Biochemist: A lone tryptophan sits on a helix of our target, a Gcp-like domain-containing protein from Katanobacteria.

The target reads: MSMKQHERSQYTVLIDSRQRVNKIVQLRLDGNVVDKLSGDIDIVVSLKFLLDKNGLTVSDISQFSAVSGEGSFTGIRVGHTIASVLNWVNGADPYNINPLKYFREPNIQIS

The starting nanobody reads: QVQLQESGGGLVQAGGSLRLSCAASGRTSSIFATGWFRKAPGKEREFVAAIIFKINATYYADSVKGRFAFSRDNAKNTVYLQMNSLKPEDTAVYYCVASLEDTPKIDPEEKLNYWGQGTQVTVSS

A model of the two together, with the target as the first chain:
């Protein structure tokens, strides 16, 4: 058992595309939002900008996740598709369980 | 629907090169990203390379960086994987995958990921 493994900082990304004109891309460090973009935005373009601004690449992100729930059906699916493809890069299982209690807002369904 | 057809696999000596092709047909305008995965006997499927078309961004597994190069021909709806400096550990069946961006569609149950049948790459020492 090593304390160093449990203390490593981890960047994650959350994509919320439930609302067409209020999409959100959040960069999180250890579960805390450290930067974000929102509005009538393009998710992939905004993510690239956000990562570049913070000196990060896709490989620096341990998990990409997307929000489910009420909202645009097509928007929600696009968000999940984007997250799934980006997780390929890091070898993460796209079906891998996202720890909702640490990285998602209350009342958000797992997809 | 999208169909993918891989080609370009074969037998090559270590240090050699091969170029894989993945030609897409069907509703190709909905393709958001294309990638390559490989499966070797006794190993899990492994990510090799991908491109996200909208931002023209390419990504590689660490094991192939600097040796493999992704490119595309939009007019032919085809992506390529140039594989140089091949090693015996690159031996695998290589699969092309396309992921669709499902916007304005009639059928919400349509699959979002389509896979080719695979092409064998064998690298001999």
């Amino acid at each position: 058992m090593s304390m160093k493994q449990h203390e490593r900082s981890q960047y994650t990304v959350l994509i919320d595309s439930r609302q067409r004109v209020n999409k959100i891309v959040q960069l999180r460090l250890d579960g805390n939002v450290v930067d974000k973009l929102s509005g009538d935005i393009d998710i992939v373009v905004s993510l690239k900008f956000l990562l570049d601004k913070n000196g990060l690449t896709v490989s620096d992100i341990s998990q990409f996740s997307a929000v489910s729930g009420e909202g645009s059906f097509t928007g929600i699916r696009v968000g999940h598709t984007i997250a799934s493809v980006l997780n390929w890069v890091n070898g993460a299982d796209p079906y891998n369980i996202n720890p909702l209690k640490y990285f998602r807002e209350p009342n958000i369904q797992i997809s | 629907q999208v169909q993918l057809q891989e080609s370009g696999g074969g037998l090559v000596q270590a240090g050699g090169s091969l170029r894989l092709s993945c030609a897409a047909s069907g509703r190709t305008s909905s393709i958001f990203a294309t990638g390559w995965f490989r499966k070797a006997p006794g190993k899990e499927r492994e990510f090799v390379a991908a491109i996200i078309f909208k931002i023209n961004a390419t990504y590689y597994a660490d094991s192939v960086k600097g040796r493999f190069a992704f490119s595309r021909d939009n007019a032919k709806n085809t992506v390529y994987l140039q594989m140089n400096s091949l090693k015996p550990e690159d031996t695998a069946v290589y699969y092309c995958v396309a992921s669709l961006e499902d916007t304005p569609k009639i059928d919400p149950e349509e699959k979002l990921n389509y896979w080719g049948q695979g092409t064998q790459v064998t690298v001999s020492s």

Structural biologist: The structures and binding outcomes here are all computed predictions, not measurements. Numbering runs sequentially along each chain, without an antibody scheme.

Biochemist: We begin with I55->N and D102->N. In the binder's CDR2, I55 rests on target V44 and V45, while D102 in CDR3 grazes target T74 and V78. Would you expect these substitutions to help engagement?

Structural biologist: No, they should hinder it badly. No reliable pose emerges. A polar amide probably suits those valines poorly, though neither substitution is tested alone.

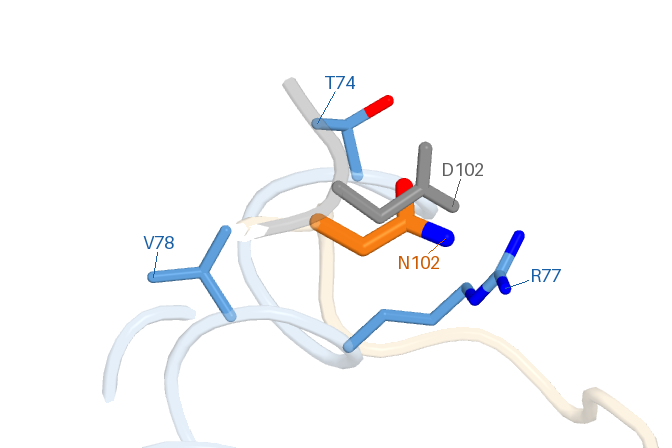
Binder D102->N near target T74, R77 and V78, with the old side chain gray, the new one orange and target residues blue. Here and below, any dashes link polar atoms that lie close in one sampled model; the text counts only contacts that most of the models share.

Biochemist: Next come Y59->R in CDR2 and L112->I in CDR3. The tyrosine contacts target V58 and V89, the leucine target R77. Is affinity likely to rise or fall?

Structural biologist: Likely to fall. The binder shifts, and its I112 reaches target R77, V78 and T81, but R59 keeps only target V89. Some contacts with target V85 and W88 disappear, and binder E101 nears the like-charged target D42, which may add to the cost.

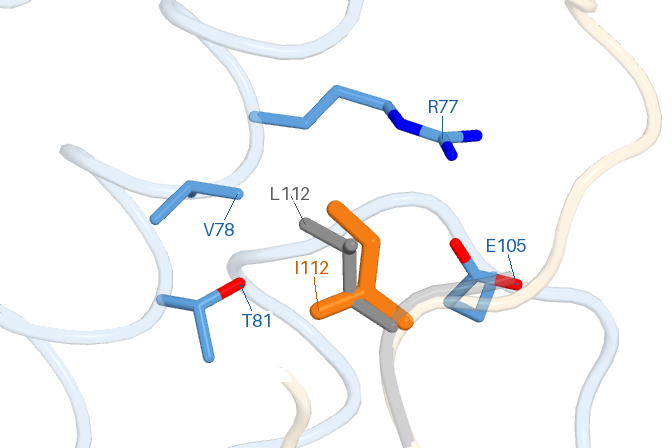
Binder L112->I with target R77, V78, T81 and E105.

Biochemist: How would you classify F32->A with I55->D: enhancing, neutral or detrimental? In CDR1, F32 lies against target V44, I82 and V85, while I55 covers target V44 and V45.

Structural biologist: Severely detrimental, by prediction, with no dependable pose. Removing a ring and adding a charge could each spoil contact with this nonpolar patch.

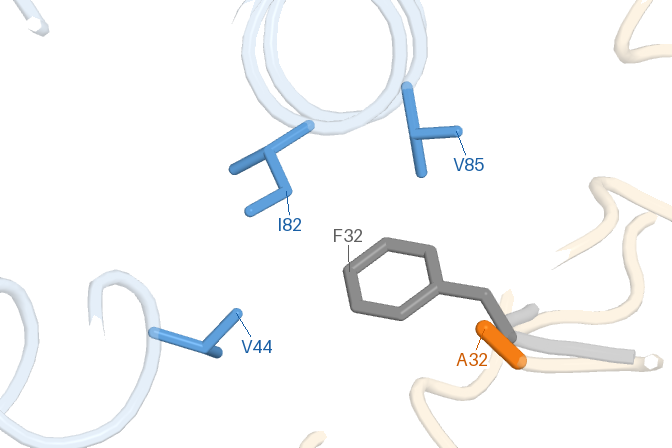
Binder F32->A with target V44, I82 and V85.

Biochemist: Binder D102 skims target T74 and V78, and P108 in CDR3 meets target F73. If D102->Y and P108->S were the only differences, would binding stay the same?

Structural biologist: No, it should decrease. The tyrosine finds target L100, but the serine has no lasting partner and binder L112 leaves target R77. The new contact apparently fails to repay those losses.

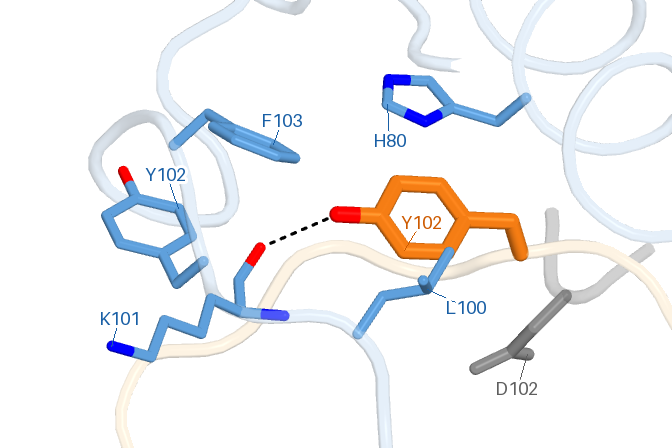
Binder D102->Y with target H80, L100, Y102 and F103.

Biochemist: Take E101->I with D102->T. In CDR3, E101 has no stable partner, and D102 only brushes target T74 and V78. Does this variant show enhanced affinity?

Structural biologist: Yes, predicted affinity improves, and this becomes the parent sequence for the next round. Binder I101 settles against target V78, T81 and I82, while T102 remains peripheral. Replacing a charge with a hydrocarbon beside this largely nonpolar helix face plausibly helps, though the gain belongs to the pair. Elsewhere, binder K54 and I55 add contacts, while P108 and L112 release target F73 and R77.

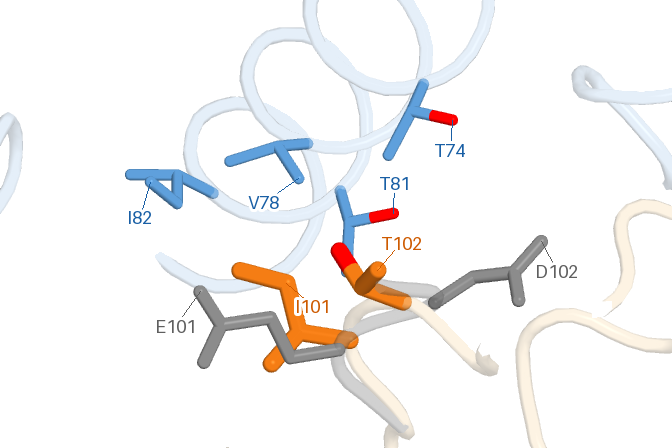
Binder E101->I and D102->T with target T74, V78, T81 and I82.

Biochemist: In CDR3, V97 touches target W88, and L112 now lies on target P99. Should V97->T with L112->G help engagement?

Structural biologist: No, it should hinder it greatly. The pose moves, with the threonine still on target W88 and the glycine lacking a steady contact. Added polarity beside the indole and a looser loop are both possible causes.

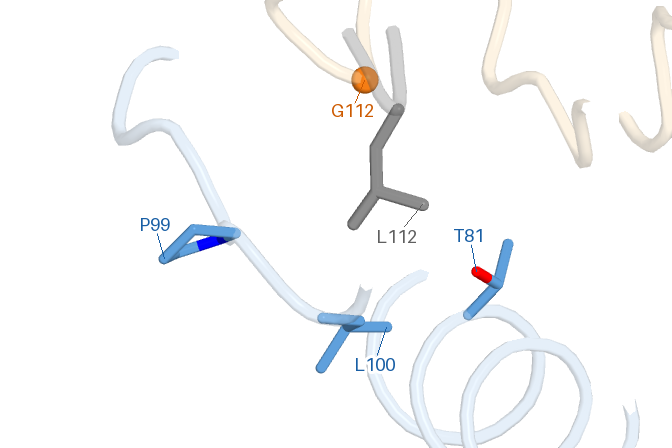
Binder L112->G with target T81, P99 and L100.

Biochemist: Is T34->M with L112->Y likely to gain or lose affinity? In CDR1, T34 hardly reaches target W88, and L112 rests on target P99.

Structural biologist: Likely to lose a great deal. The variant has no trustworthy pose, so contacts cannot explain it, although two larger side chains might crowd the interface.

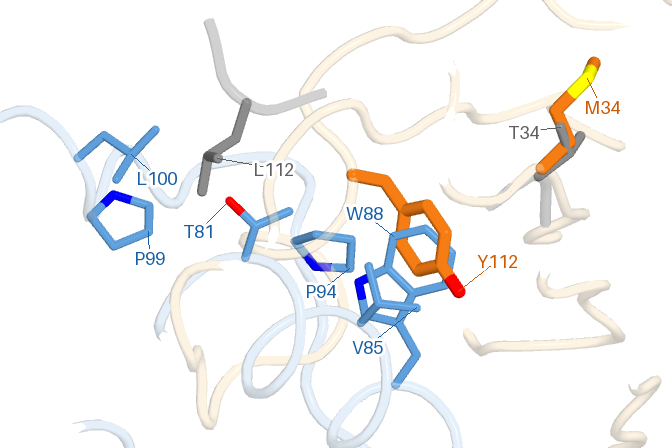
Binder T34->M and L112->Y with target V85, W88, P94 and P99.

Biochemist: Classify Y59->R with N113->G. Binder Y59 spans target V58 and V89, and N113 in CDR3 grazes target W88 and P94.

Structural biologist: Strongly detrimental to modelled affinity. The arginine retains only target V89, and the glycine has no firm contact. As the binder shifts, its I106 gains target Y102, but framework F37 leaves target P94 and framework R45 loses a salt bridge to target D93. That disruption may explain the drop.

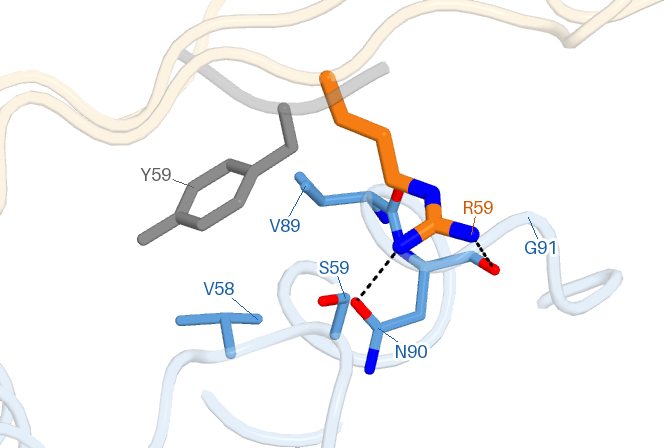
Binder Y59->R with target V58, V89 and N90.

Biochemist: Binder F32 sits on target V44, I82 and V85, and Y59 on target V58 and V89. With only F32->Y and Y59->R, would binding hold?

Structural biologist: No, it is predicted to fall sharply, leaving no credible pose. Both substitutions bring more polarity to hydrophobic surfaces, where shedding water may be costly.

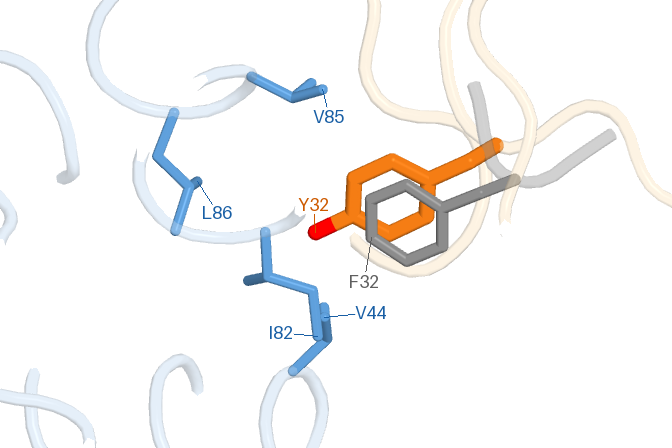
Binder F32->Y with target V44, I82, V85 and L86.

Biochemist: Does F32->T with I106->K enhance affinity over the parent sequence? Binder F32 has those same partners, and I106 in CDR3 leans on target T74 and R77.

Structural biologist: Yes, computed affinity rises, and both substitutions carry forward. The lysine has no stable contact, but the threonine hydrogen-bonds to target T81. The binder resettles, its S30 gaining a backbone hydrogen bond with target R77 and its I52 reaching target T81 and I82. This fit seems to outweigh the lost salt bridge between binder K54 and target D42, though neither substitution is isolated.

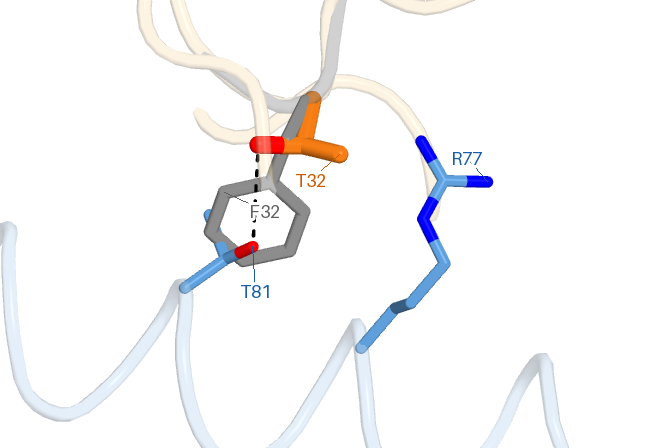
Binder F32->T with target R77 and T81.

Biochemist: Would A33->V with K54->R help engagement? In CDR1, A33 lightly touches target T81 and V85, and K54 in CDR2 now lies along target T74 and V78.

Structural biologist: No, it should hinder it severely. The valine reaches target V85 and W88, but the arginine approaches target R77, and the displaced binder loses the hydrogen bonds from S30 and T32. Charge repulsion or extra bulk could be responsible.

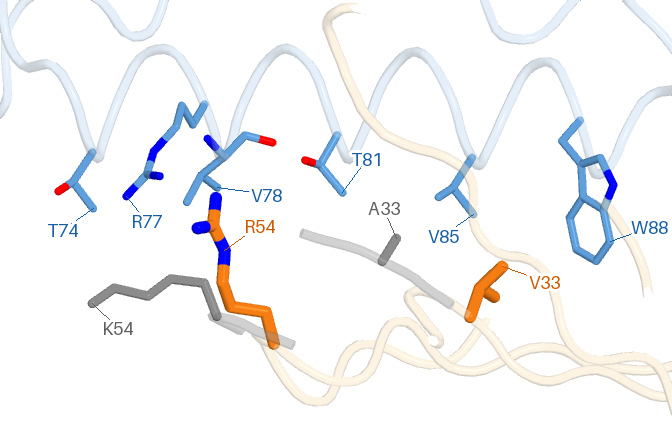
Binder A33->V and K54->R with target T74, R77, V85 and W88.

Biochemist: Binder Y59 now covers target V85, L86 and V89, while S99 in CDR3 adjoins target W88. Would Y59->H with S99->V gain or lose affinity?

Structural biologist: It is likely to lose heavily, and no convincing pose appears. Histidine may cover the hydrophobic patch less well, and branched valine may crowd the tryptophan.

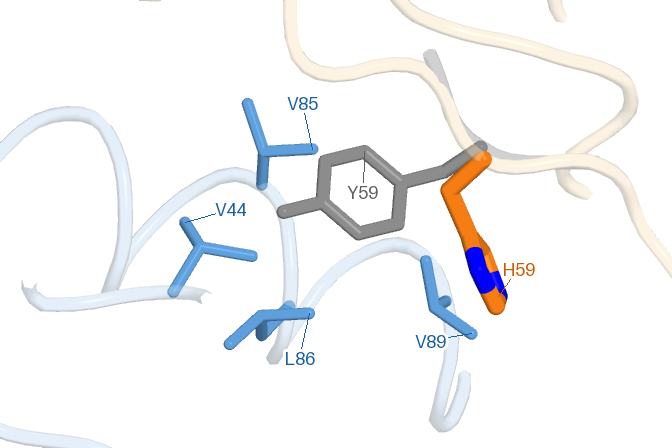
Binder Y59->H with target V44, V85, L86 and V89.

Biochemist: How do you classify I101->L with N113->T? Binder I101 now contacts target H80 and makes a backbone hydrogen bond with target R77, while N113 skims target W88 and P94.

Structural biologist: Highly detrimental in the prediction. The pose changes, and the leucine touches target R77 and H80 without that hydrogen bond, while the threonine grazes target P94. Isoleucine's branching may help shape the loop, but these contacts hardly explain so large a loss.

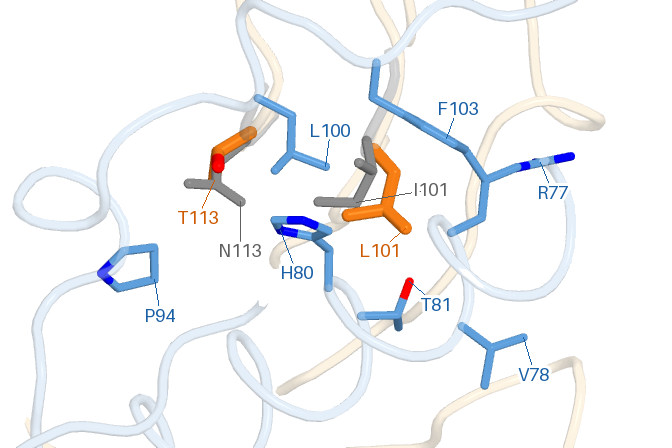
Binder I101->L and N113->T with target R77, H80 and P94.

Biochemist: In CDR2, I52 sits against target T81, I82 and V85, and Y59 against target V85, L86 and V89. If only I52->L and Y59->R differed, would binding be unchanged?

Structural biologist: No, it should drop steeply, with no reliable pose. Every variant carrying Y59->R fares worse, suggesting that charge suits this patch poorly, although the leucine's different shape could also matter.

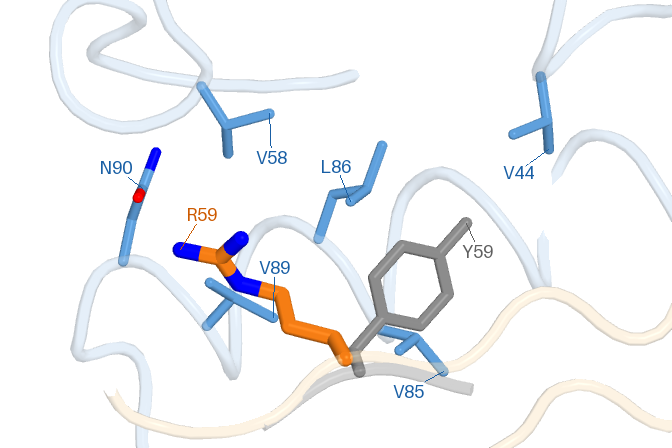
Binder Y59->R with target V58, V85, L86 and V89.

Biochemist: Does K105->V with P108->A enhance affinity? In CDR3, K105 just brushes target G69 and E70, and P108 target S68.

Structural biologist: No, predicted affinity is comparable, so the parent sequence stays. Neither new residue holds a contact, and there is probably little to lose here.

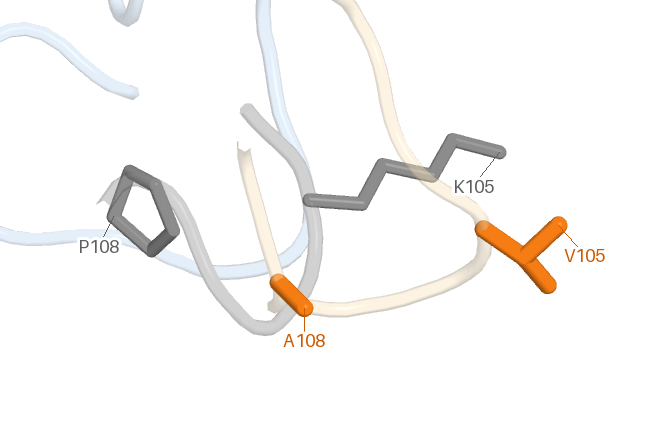
Binder K105->V and P108->A, with no target residue near enough to draw.

Biochemist: Would P104->G with K105->Y help engagement? Binder P104 grazes target S68, G69 and I76, and K105 target G69 and E70.

Structural biologist: No, modelled engagement seems unaffected. The glycine has no lasting partner and the tyrosine only skims target S68 and F73, consistent with a tolerant edge of the interface.

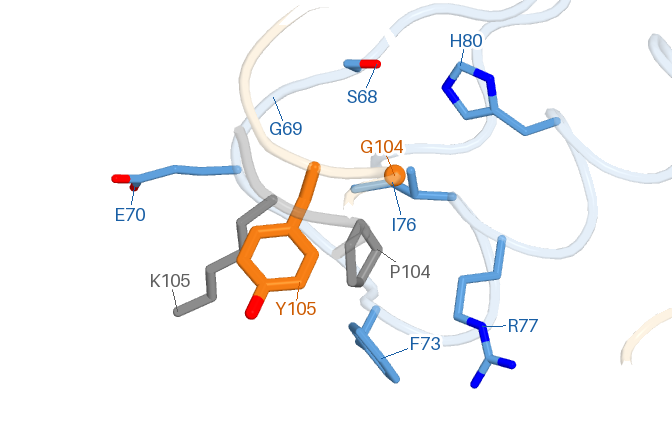
Binder P104->G and K105->Y with target S68, G69, E70, F73 and I76.

Biochemist: Which design comes out best, and what does this target want?

Structural biologist: The best carries F32->T, E101->I, D102->T and I106->K. It has a confidently modelled interface and is predicted to bind far better than the start.

Its sequence is: QVQLQESGGGLVQAGGSLRLSCAASGRTSSITATGWFRKAPGKEREFVAAIIFKINATYYADSVKGRFAFSRDNAKNTVYLQMNSLKPEDTAVYYCVASLITTPKKDPEEKLNYWGQGTQVTVSS

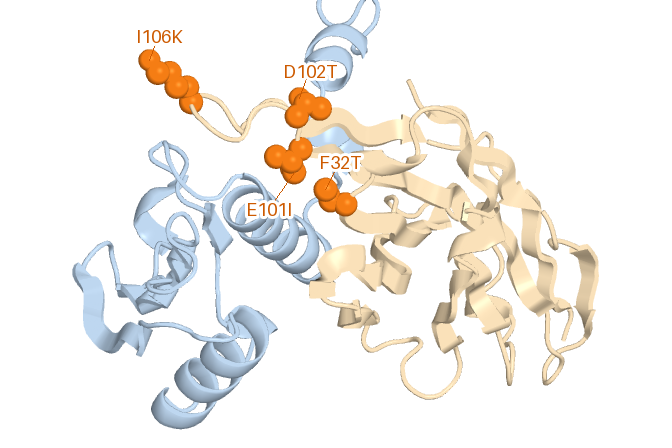
The whole final complex, with the target pale blue, the binder pale orange and side chains differing from the start as orange spheres.

Structural biologist: The predictions favor hydrophobic cover for target I82, V85, L86 and V89, supplied by binder I52, I55 and the aromatic Y59. Around target W88, they favor the binder's F37 and F47 rings with compact A50, V97 and S99. Polar anchors complete the fit: the small hydroxyl-bearing T32 to target T81, S30 and branched I101 through backbone bonds to target R77, K111 to target S84, and positive R45 to target D93.

Since the substitutions come in pairs, the cautions are inferences. The predictions disfavor charged or more polar residues at binder positions 55 and 59, extra bulk beside target W88, arginine close to target R77, and replacing binder L112. In the final pose, binder positions 104, 105 and 108 appear freest to vary.